Substitutions in a nanobody against a peptidyl-prolyl cis-trans isomerase

The target is a peptidyl-prolyl cis-trans isomerase from unclassified Candidatus Saccharibacteria, possibly a single domain of it: MPEFTPVGDVSELQATDKTVGDGQTAAENSNVIVQYIGALASNGIIFDTSLDTDQPAAFNLNEVIPGFRQGIIGMKVGGTRQILIPSDLGYGEQGTTGIPPNSDLVFTVSLLNVSN

The starting nanobody, numbered sequentially along the chain: DVQLVESGGGLVQAGGSLRLSCAASGFTFSNYPMYWGRQAPGKGREWVSGIRPRGRFTAYASSVKGRFTISRDNAKNTLYLQMNNLKPEDTALYYCVKAAGKYMVYRPGEDEFDYWGQGTQVTVSS

All structures and outcomes here are model predictions rather than laboratory measurements.

The first variant is M104I/Y106Q, in CDR3. The binder's Met104 lies against target Phe47 and Asp48, and its Tyr106 against target Glu63. Predicted binding is improved, and both substitutions are carried forward. Ile104 keeps methionine's contacts, including backbone hydrogen bonds to target Asp48 and Tyr91, and now also nestles against Tyr91. Gln106 rests on target Phe59. Branched isoleucine may fit its aromatic neighbours more snugly, though either substitution could supply the gain.

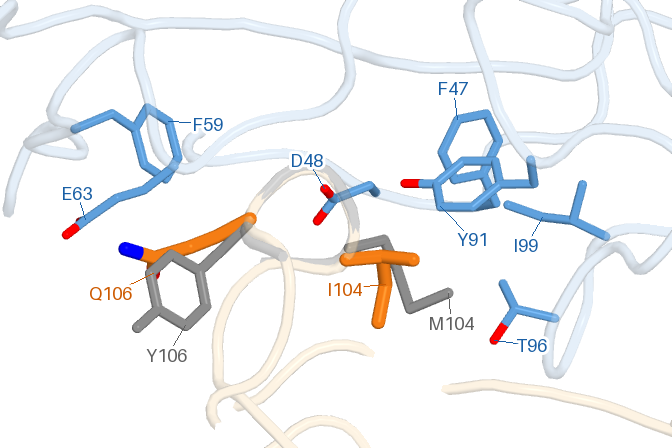
M104I/Y106Q, with old side chains in gray, new ones in orange and target residues, including Phe47, Phe59, Glu63 and Tyr91, in blue. Here and below, any dashes link polar atoms that lie close in one sampled model; the discussion ignores those that don't recur across predictions.

Y35R/D114E changes both sides of a contact with target Thr97, which CDR1's Tyr35 leans on and CDR3's Asp114 hydrogen-bonds to. The variant is predicted to bind far worse than the best design so far. Both new residues hydrogen-bond to Thr97, so the contacts do not explain the drop. Placing a charged arginine at 35 may carry a cost of its own.

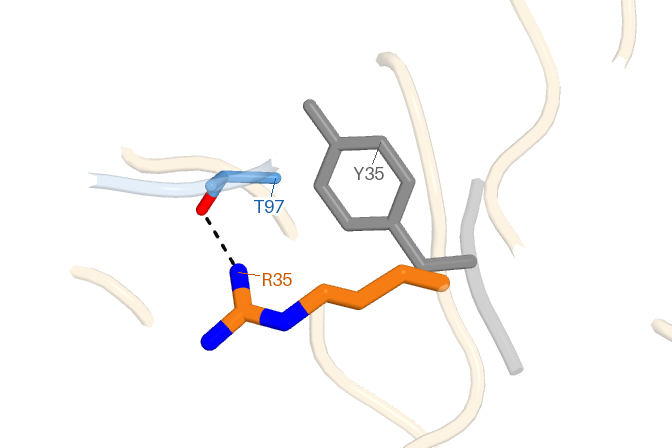
Y35R beside target Thr97.

In F57M/Y103L, two aromatic residues become aliphatic. Phe57 in CDR2 covers target Ile46, Thr49, Leu51 and Asp52, while Tyr103 in CDR3 meets target Tyr36, Ser50, Ala57 and Phe59. By the model, this variant is much less likely to bind. It cannot be placed reliably on the target, so there are no new contacts to read. One or both patches probably need the broad face of a ring.

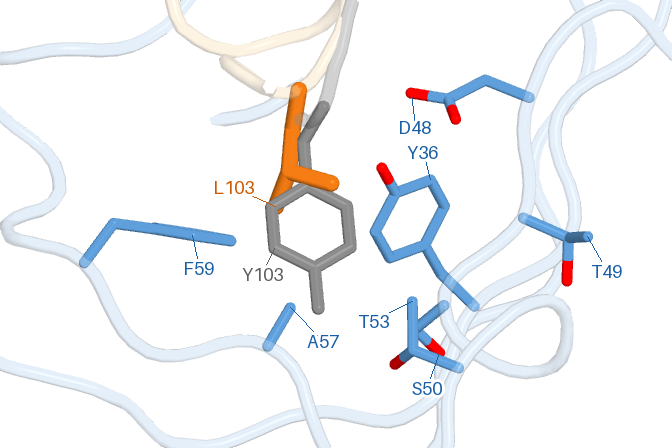
Y103L with target Tyr36, Ser50, Ala57 and Phe59.

Y35F/P53L removes the hydroxyl from the binder's ring at target Thr97 and replaces a CDR2 proline that only grazes target Asp52. The model finds this variant more likely to bind, and it becomes the best design so far. Phe35 stays against Thr97. Leu53 reaches target Thr53 and makes a backbone hydrogen bond to Asp52. Unlike proline, leucine has a backbone NH to donate, which makes it a plausible, though not isolated, source of the gain.

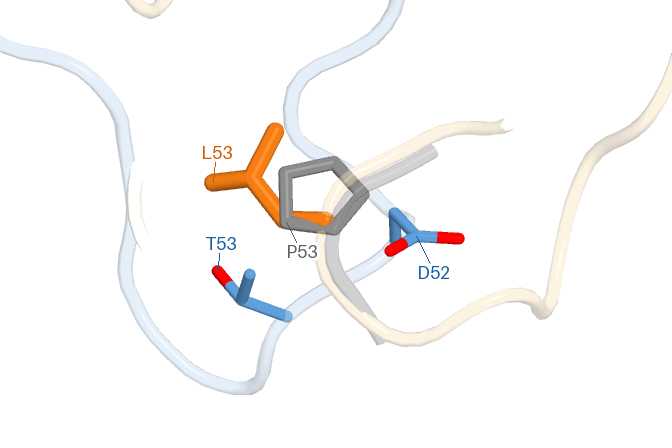
P53L beside target Asp52 and Thr53.

F57T/Q106V puts small branched residues in place of the binder's Phe57, spread over target Ile46, Thr49, Leu51 and Asp52, and Gln106, which touches target Phe59 and now hydrogen-bonds to Glu63. Predicted binding is sharply reduced. The new Thr57 reaches only Ile46, and the binder's Leu53 and Arg54 lose their backbone hydrogen bonds to Asp52. Val106 touches Phe59 and Glu63 but has no polar group to offer. The ring at 57 may help seat all of CDR2.

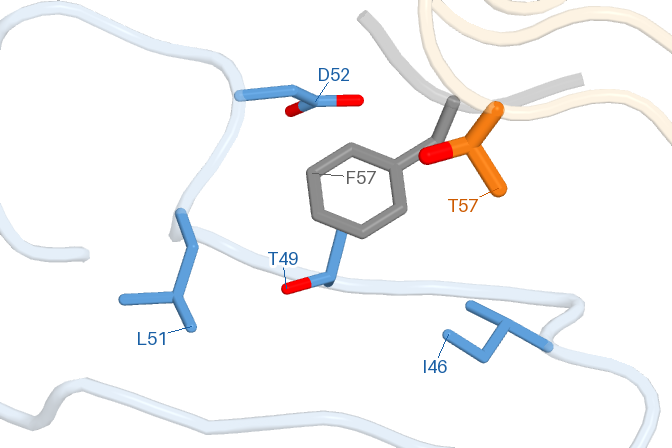
F57T with target Ile46, Thr49, Leu51 and Asp52.

R54S/R107L replaces two binder arginines. Arg54 sits against target Asp52 and Thr53. Arg107 lies along target Val64 and Ile65, hydrogen-bonds to the backbone of Asn62 and Val64, and pairs backbone to backbone with Glu63. Predicted binding is essentially unchanged, and the substitutions are not kept. Ser54 retains a backbone hydrogen bond to Asp52, while Leu107 preserves the Glu63 pairing and the nonpolar contacts. Neither positive charge seems essential.

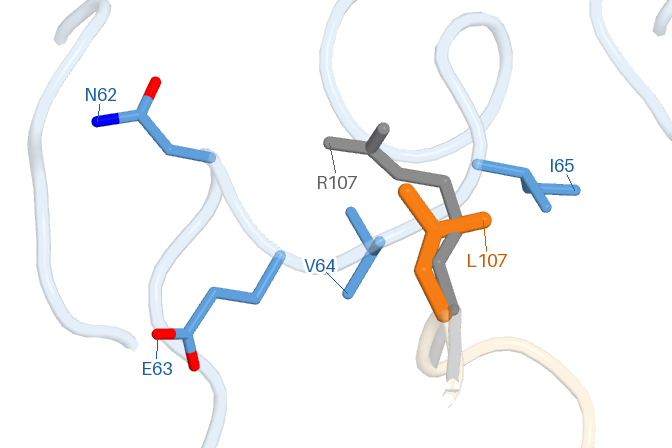
R107L with target Asn62, Glu63, Val64 and Ile65.

Y103K/I104F alters adjacent CDR3 residues: Tyr103, against target Tyr36, Ser50, Ala57 and Phe59, and Ile104, against target Phe47, Asp48 and Tyr91. This variant is predicted to bind far worse, and the model finds no dependable placement for it. Lysine would bring a charge to a largely nonpolar patch, and phenylalanine may be too bulky for the space isoleucine fills. Either could unseat the loop.

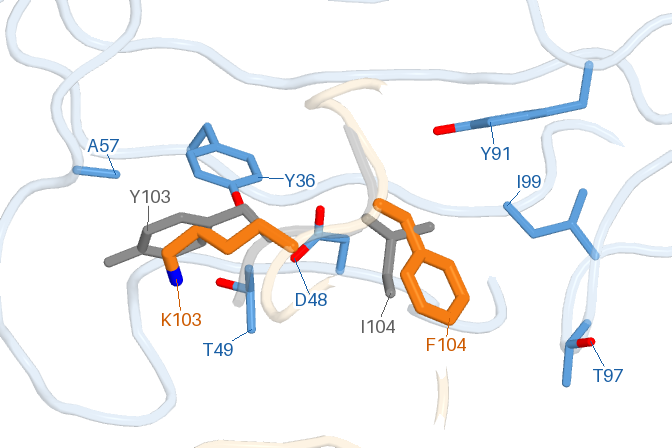
Y103K/I104F among target Tyr36, Asp48, Ala57, Tyr91 and Ile99.

Q106E/D114G replaces the binder's hydrogen-bond partners for target Glu63 and Thr97, respectively. The result is a large fall in predicted binding. Glu106 still touches target Phe59 but sets its negative charge close to Glu63, where repulsion is likely. Gly114 makes no lasting contact, although the binder's Glu112 and Phe113 pick up backbone hydrogen bonds to target Thr96 and Thr97.

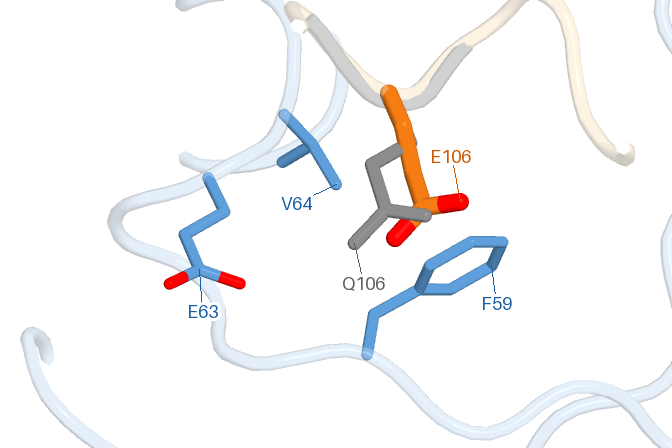
Q106E with target Phe59, Glu63 and Val64.

I104V/V105L shortens one CDR3 side chain and lengthens the next. Ile104 contacts target Phe47, Asp48 and Tyr91. Val105 sits among target Tyr36, Phe59, Ile65, Phe68 and Phe107, with its backbone hydrogen-bonded to Asp48 and Ile65. The variant is much less likely to bind, by the model. The backbone hydrogen bonds survive, but Val104 no longer nestles against Tyr91, and Leu105 additionally touches target Val64. A gap at 104, crowding at 105, or both could be responsible.

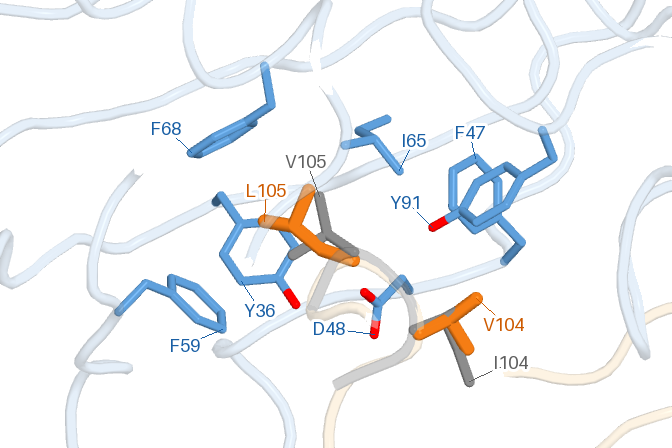
I104V/V105L with target Tyr36, Phe47, Phe59, Ile65, Phe68 and Tyr91.

In F35S/R107K, the residues replaced are the binder's ring against target Thr97 and its arginine along target Asn62 to Ile65. The variant is predicted to bind about as well as the best design so far, which stays in place. Ser35 only brushes Thr97. Lys107 keeps the backbone pairing with Glu63 and touches Val64, but lacks arginine's other hydrogen bonds. Those bonds and the ring at 35 both appear dispensable.

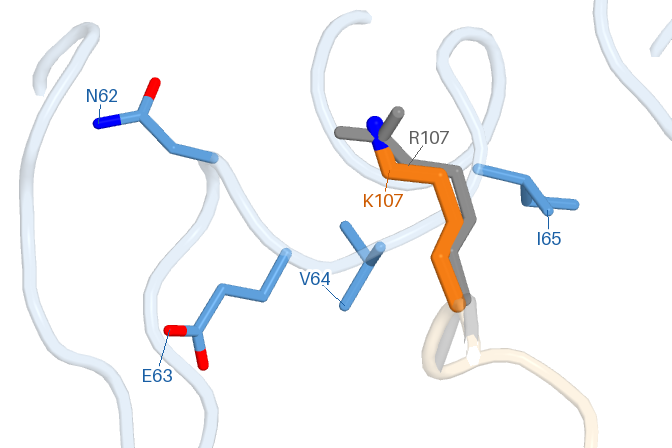
R107K with target Asn62, Glu63, Val64 and Ile65.

F35V/F57L exchanges two binder phenylalanines, one at target Thr97 and the other across target Ile46, Thr49, Leu51 and Asp52. Predicted binding is greatly reduced. Val35 holds the Thr97 contact, but Leu57 only skims Ile46, Thr49 and Asp52, and the binder's Arg56 loses its hydrogen bonds to Asp52. Since the variant with serine at 35 held level, position 57 is the likelier cause. Hydrophobicity alone does not seem to replace its ring.

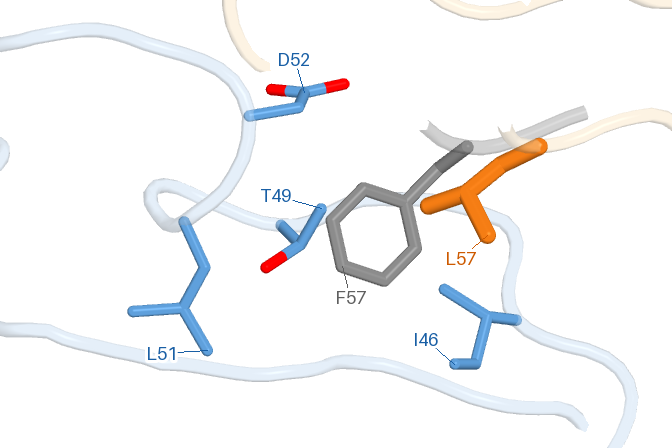
F57L with target Ile46, Thr49, Leu51 and Asp52.

R54K/R107Y revisits the binder's arginines at target Asp52 and Thr53 and along target Asn62 to Ile65. The model predicts worse binding. Tyr107 makes much the same contacts as the tolerated leucine. Lys54 forms a salt bridge with target Asp54 but gives up the backbone hydrogen bond to Asp52, as does the binder's Arg56. The new salt bridge may not make up for this looser hold on Asp52, though tyrosine's bulk could also matter.

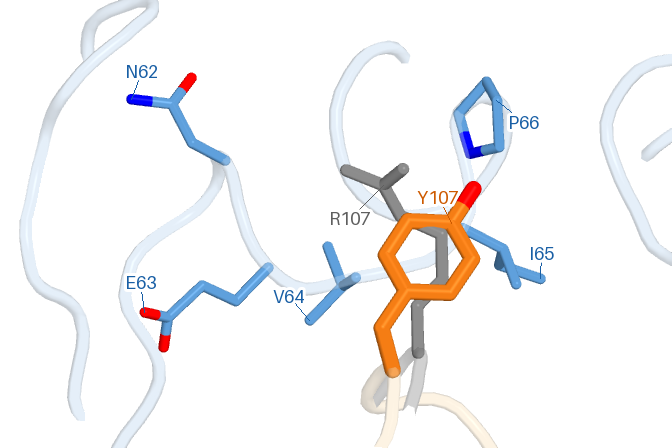
R107Y with target Asn62, Glu63, Val64, Ile65 and Pro66.

F35Y/R52L restores the original tyrosine at target Thr97 and replaces CDR2's Arg52, which forms a salt bridge with target Asp48, hydrogen-bonds to the Thr49 backbone and touches Asp52. This variant is predicted to bind better, and both substitutions are kept. Tyr35 touches Thr97 as phenylalanine did. Leu52 lies against Asp48 and Asp52 without arginine's polar bonds. The contacts offer no clear reason for the gain, but shedding water from an arginine may cost more than its salt bridge returns.

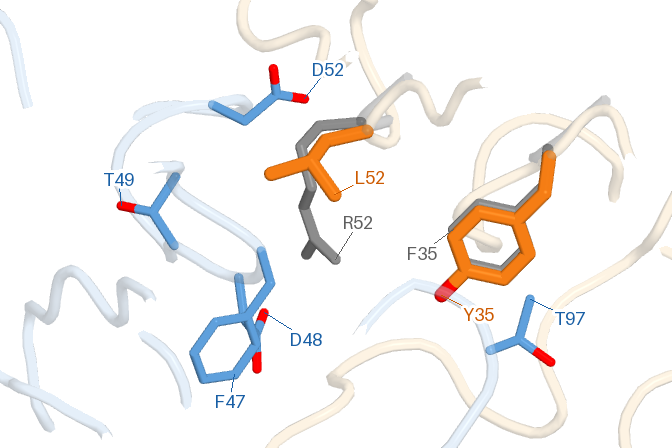
F35Y/R52L with target Phe47, Asp48, Thr49, Asp52 and Thr97.

Y103F/D114G removes the hydroxyl from the binder's ring at target Tyr36, Ala57 and Phe59, along with the side chain that hydrogen-bonds to target Thr97. By the model, the variant is less likely to bind. Phe103 keeps tyrosine's contacts and adds target Ser50 and Thr53, while Gly114 again has no stable partner. Both variants containing D114G fall back, which suggests a cost from the lost hydrogen bond or a floppier loop, although the tyrosine hydroxyl may matter too.

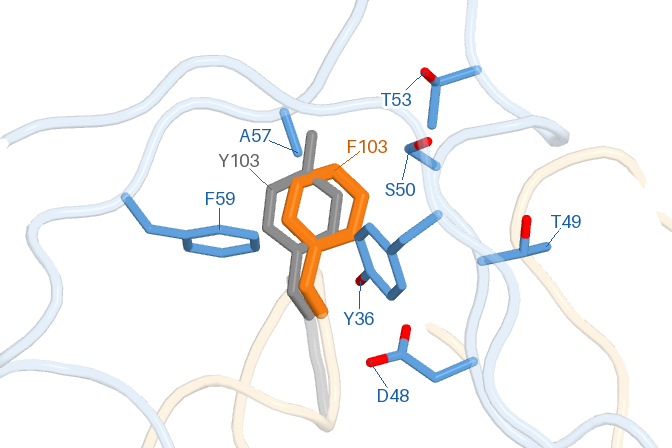
Y103F with target Tyr36, Ser50, Thr53, Ala57 and Phe59.

L52R/Q106Y returns two binder positions to their starting residues. Leu52 touches target Asp48 and Asp52, and Gln106 touches target Phe59 and hydrogen-bonds to Glu63. Predicted binding drops steeply. Arg52 regains its salt bridge, but Tyr106 contacts only Glu63, without a hydrogen bond. The binder's Arg107 also slips off target Ile65, and its Asp114 loses the bond to Thr97. Tyrosine may displace CDR3, though the share owed to each reversal is unknown.

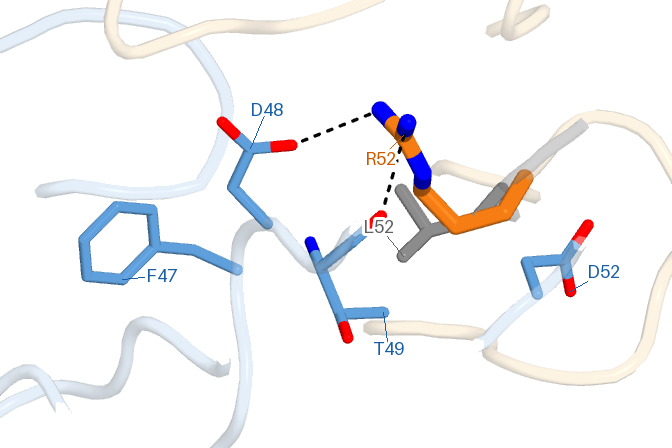
L52R with target Phe47, Asp48, Thr49 and Asp52.

I104V/R107D shortens the binder's isoleucine at target Phe47, Asp48 and Tyr91 and reverses the charge of its arginine beside target Glu63. The variant is predicted to bind far worse, with no trustworthy arrangement of the complex. Aspartate could repel Glu63, and valine may again leave a gap near Tyr91.

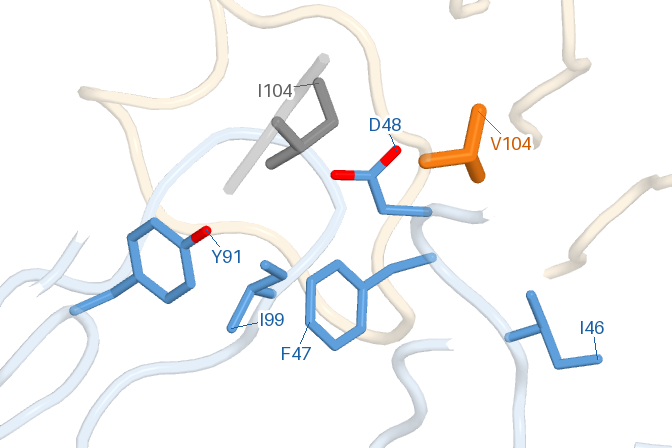
I104V, with the variant overlaid on the earlier design's pose, beside target Phe47, Asp48 and Tyr91.

The best design overall is the one made by F35Y/R52L. It differs from the start by R52L/P53L/M104I/Y106Q and is predicted to bind far better, with a confidently modelled interface. Its sequence is: DVQLVESGGGLVQAGGSLRLSCAASGFTFSNYPMYWGRQAPGKGREWVSGILLRGRFTAYASSVKGRFTISRDNAKNTLYLQMNNLKPEDTALYYCVKAAGKYIVQRPGEDEFDYWGQGTQVTVSS

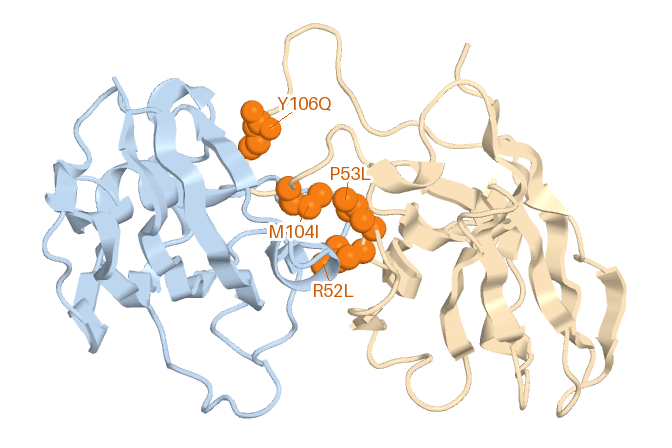
The final complex, with the target in pale blue, the binder in pale orange and the side chains that differ from the start as orange spheres.

Because the substitutions came in pairs, the preferences at single positions are inferences. The predictions favor a closely fitted, mostly nonpolar CDR3 tip: tyrosine at 103 against target Tyr36 and Phe59, isoleucine at 104 against target Phe47 and Tyr91, and valine at 105 in the target's aromatic pocket. Backbone hydrogen bonds to target Asp48, Glu63, Ile65 and Tyr91 hold this loop in place. Glutamine suits 106, where it can both touch Phe59 and hydrogen-bond to Glu63, and aspartate is favored at 114 for its bond to target Thr97.

In CDR2, the predictions favor phenylalanine at 57 over target Ile46, Thr49 and Leu51, leucines at 52 and 53, and a backbone that hydrogen-bonds to target Asp52. The target's acidic residues do not seem to demand salt bridges. There is some latitude at binder positions 35, 54 and 107, where serine at the first two and leucine or lysine at the third appear tolerated. The predictions argue against losing the ring at 57 or 103, resizing 104 and 105, placing acidic residues at 106 or 107 near Glu63, and putting glycine at 114.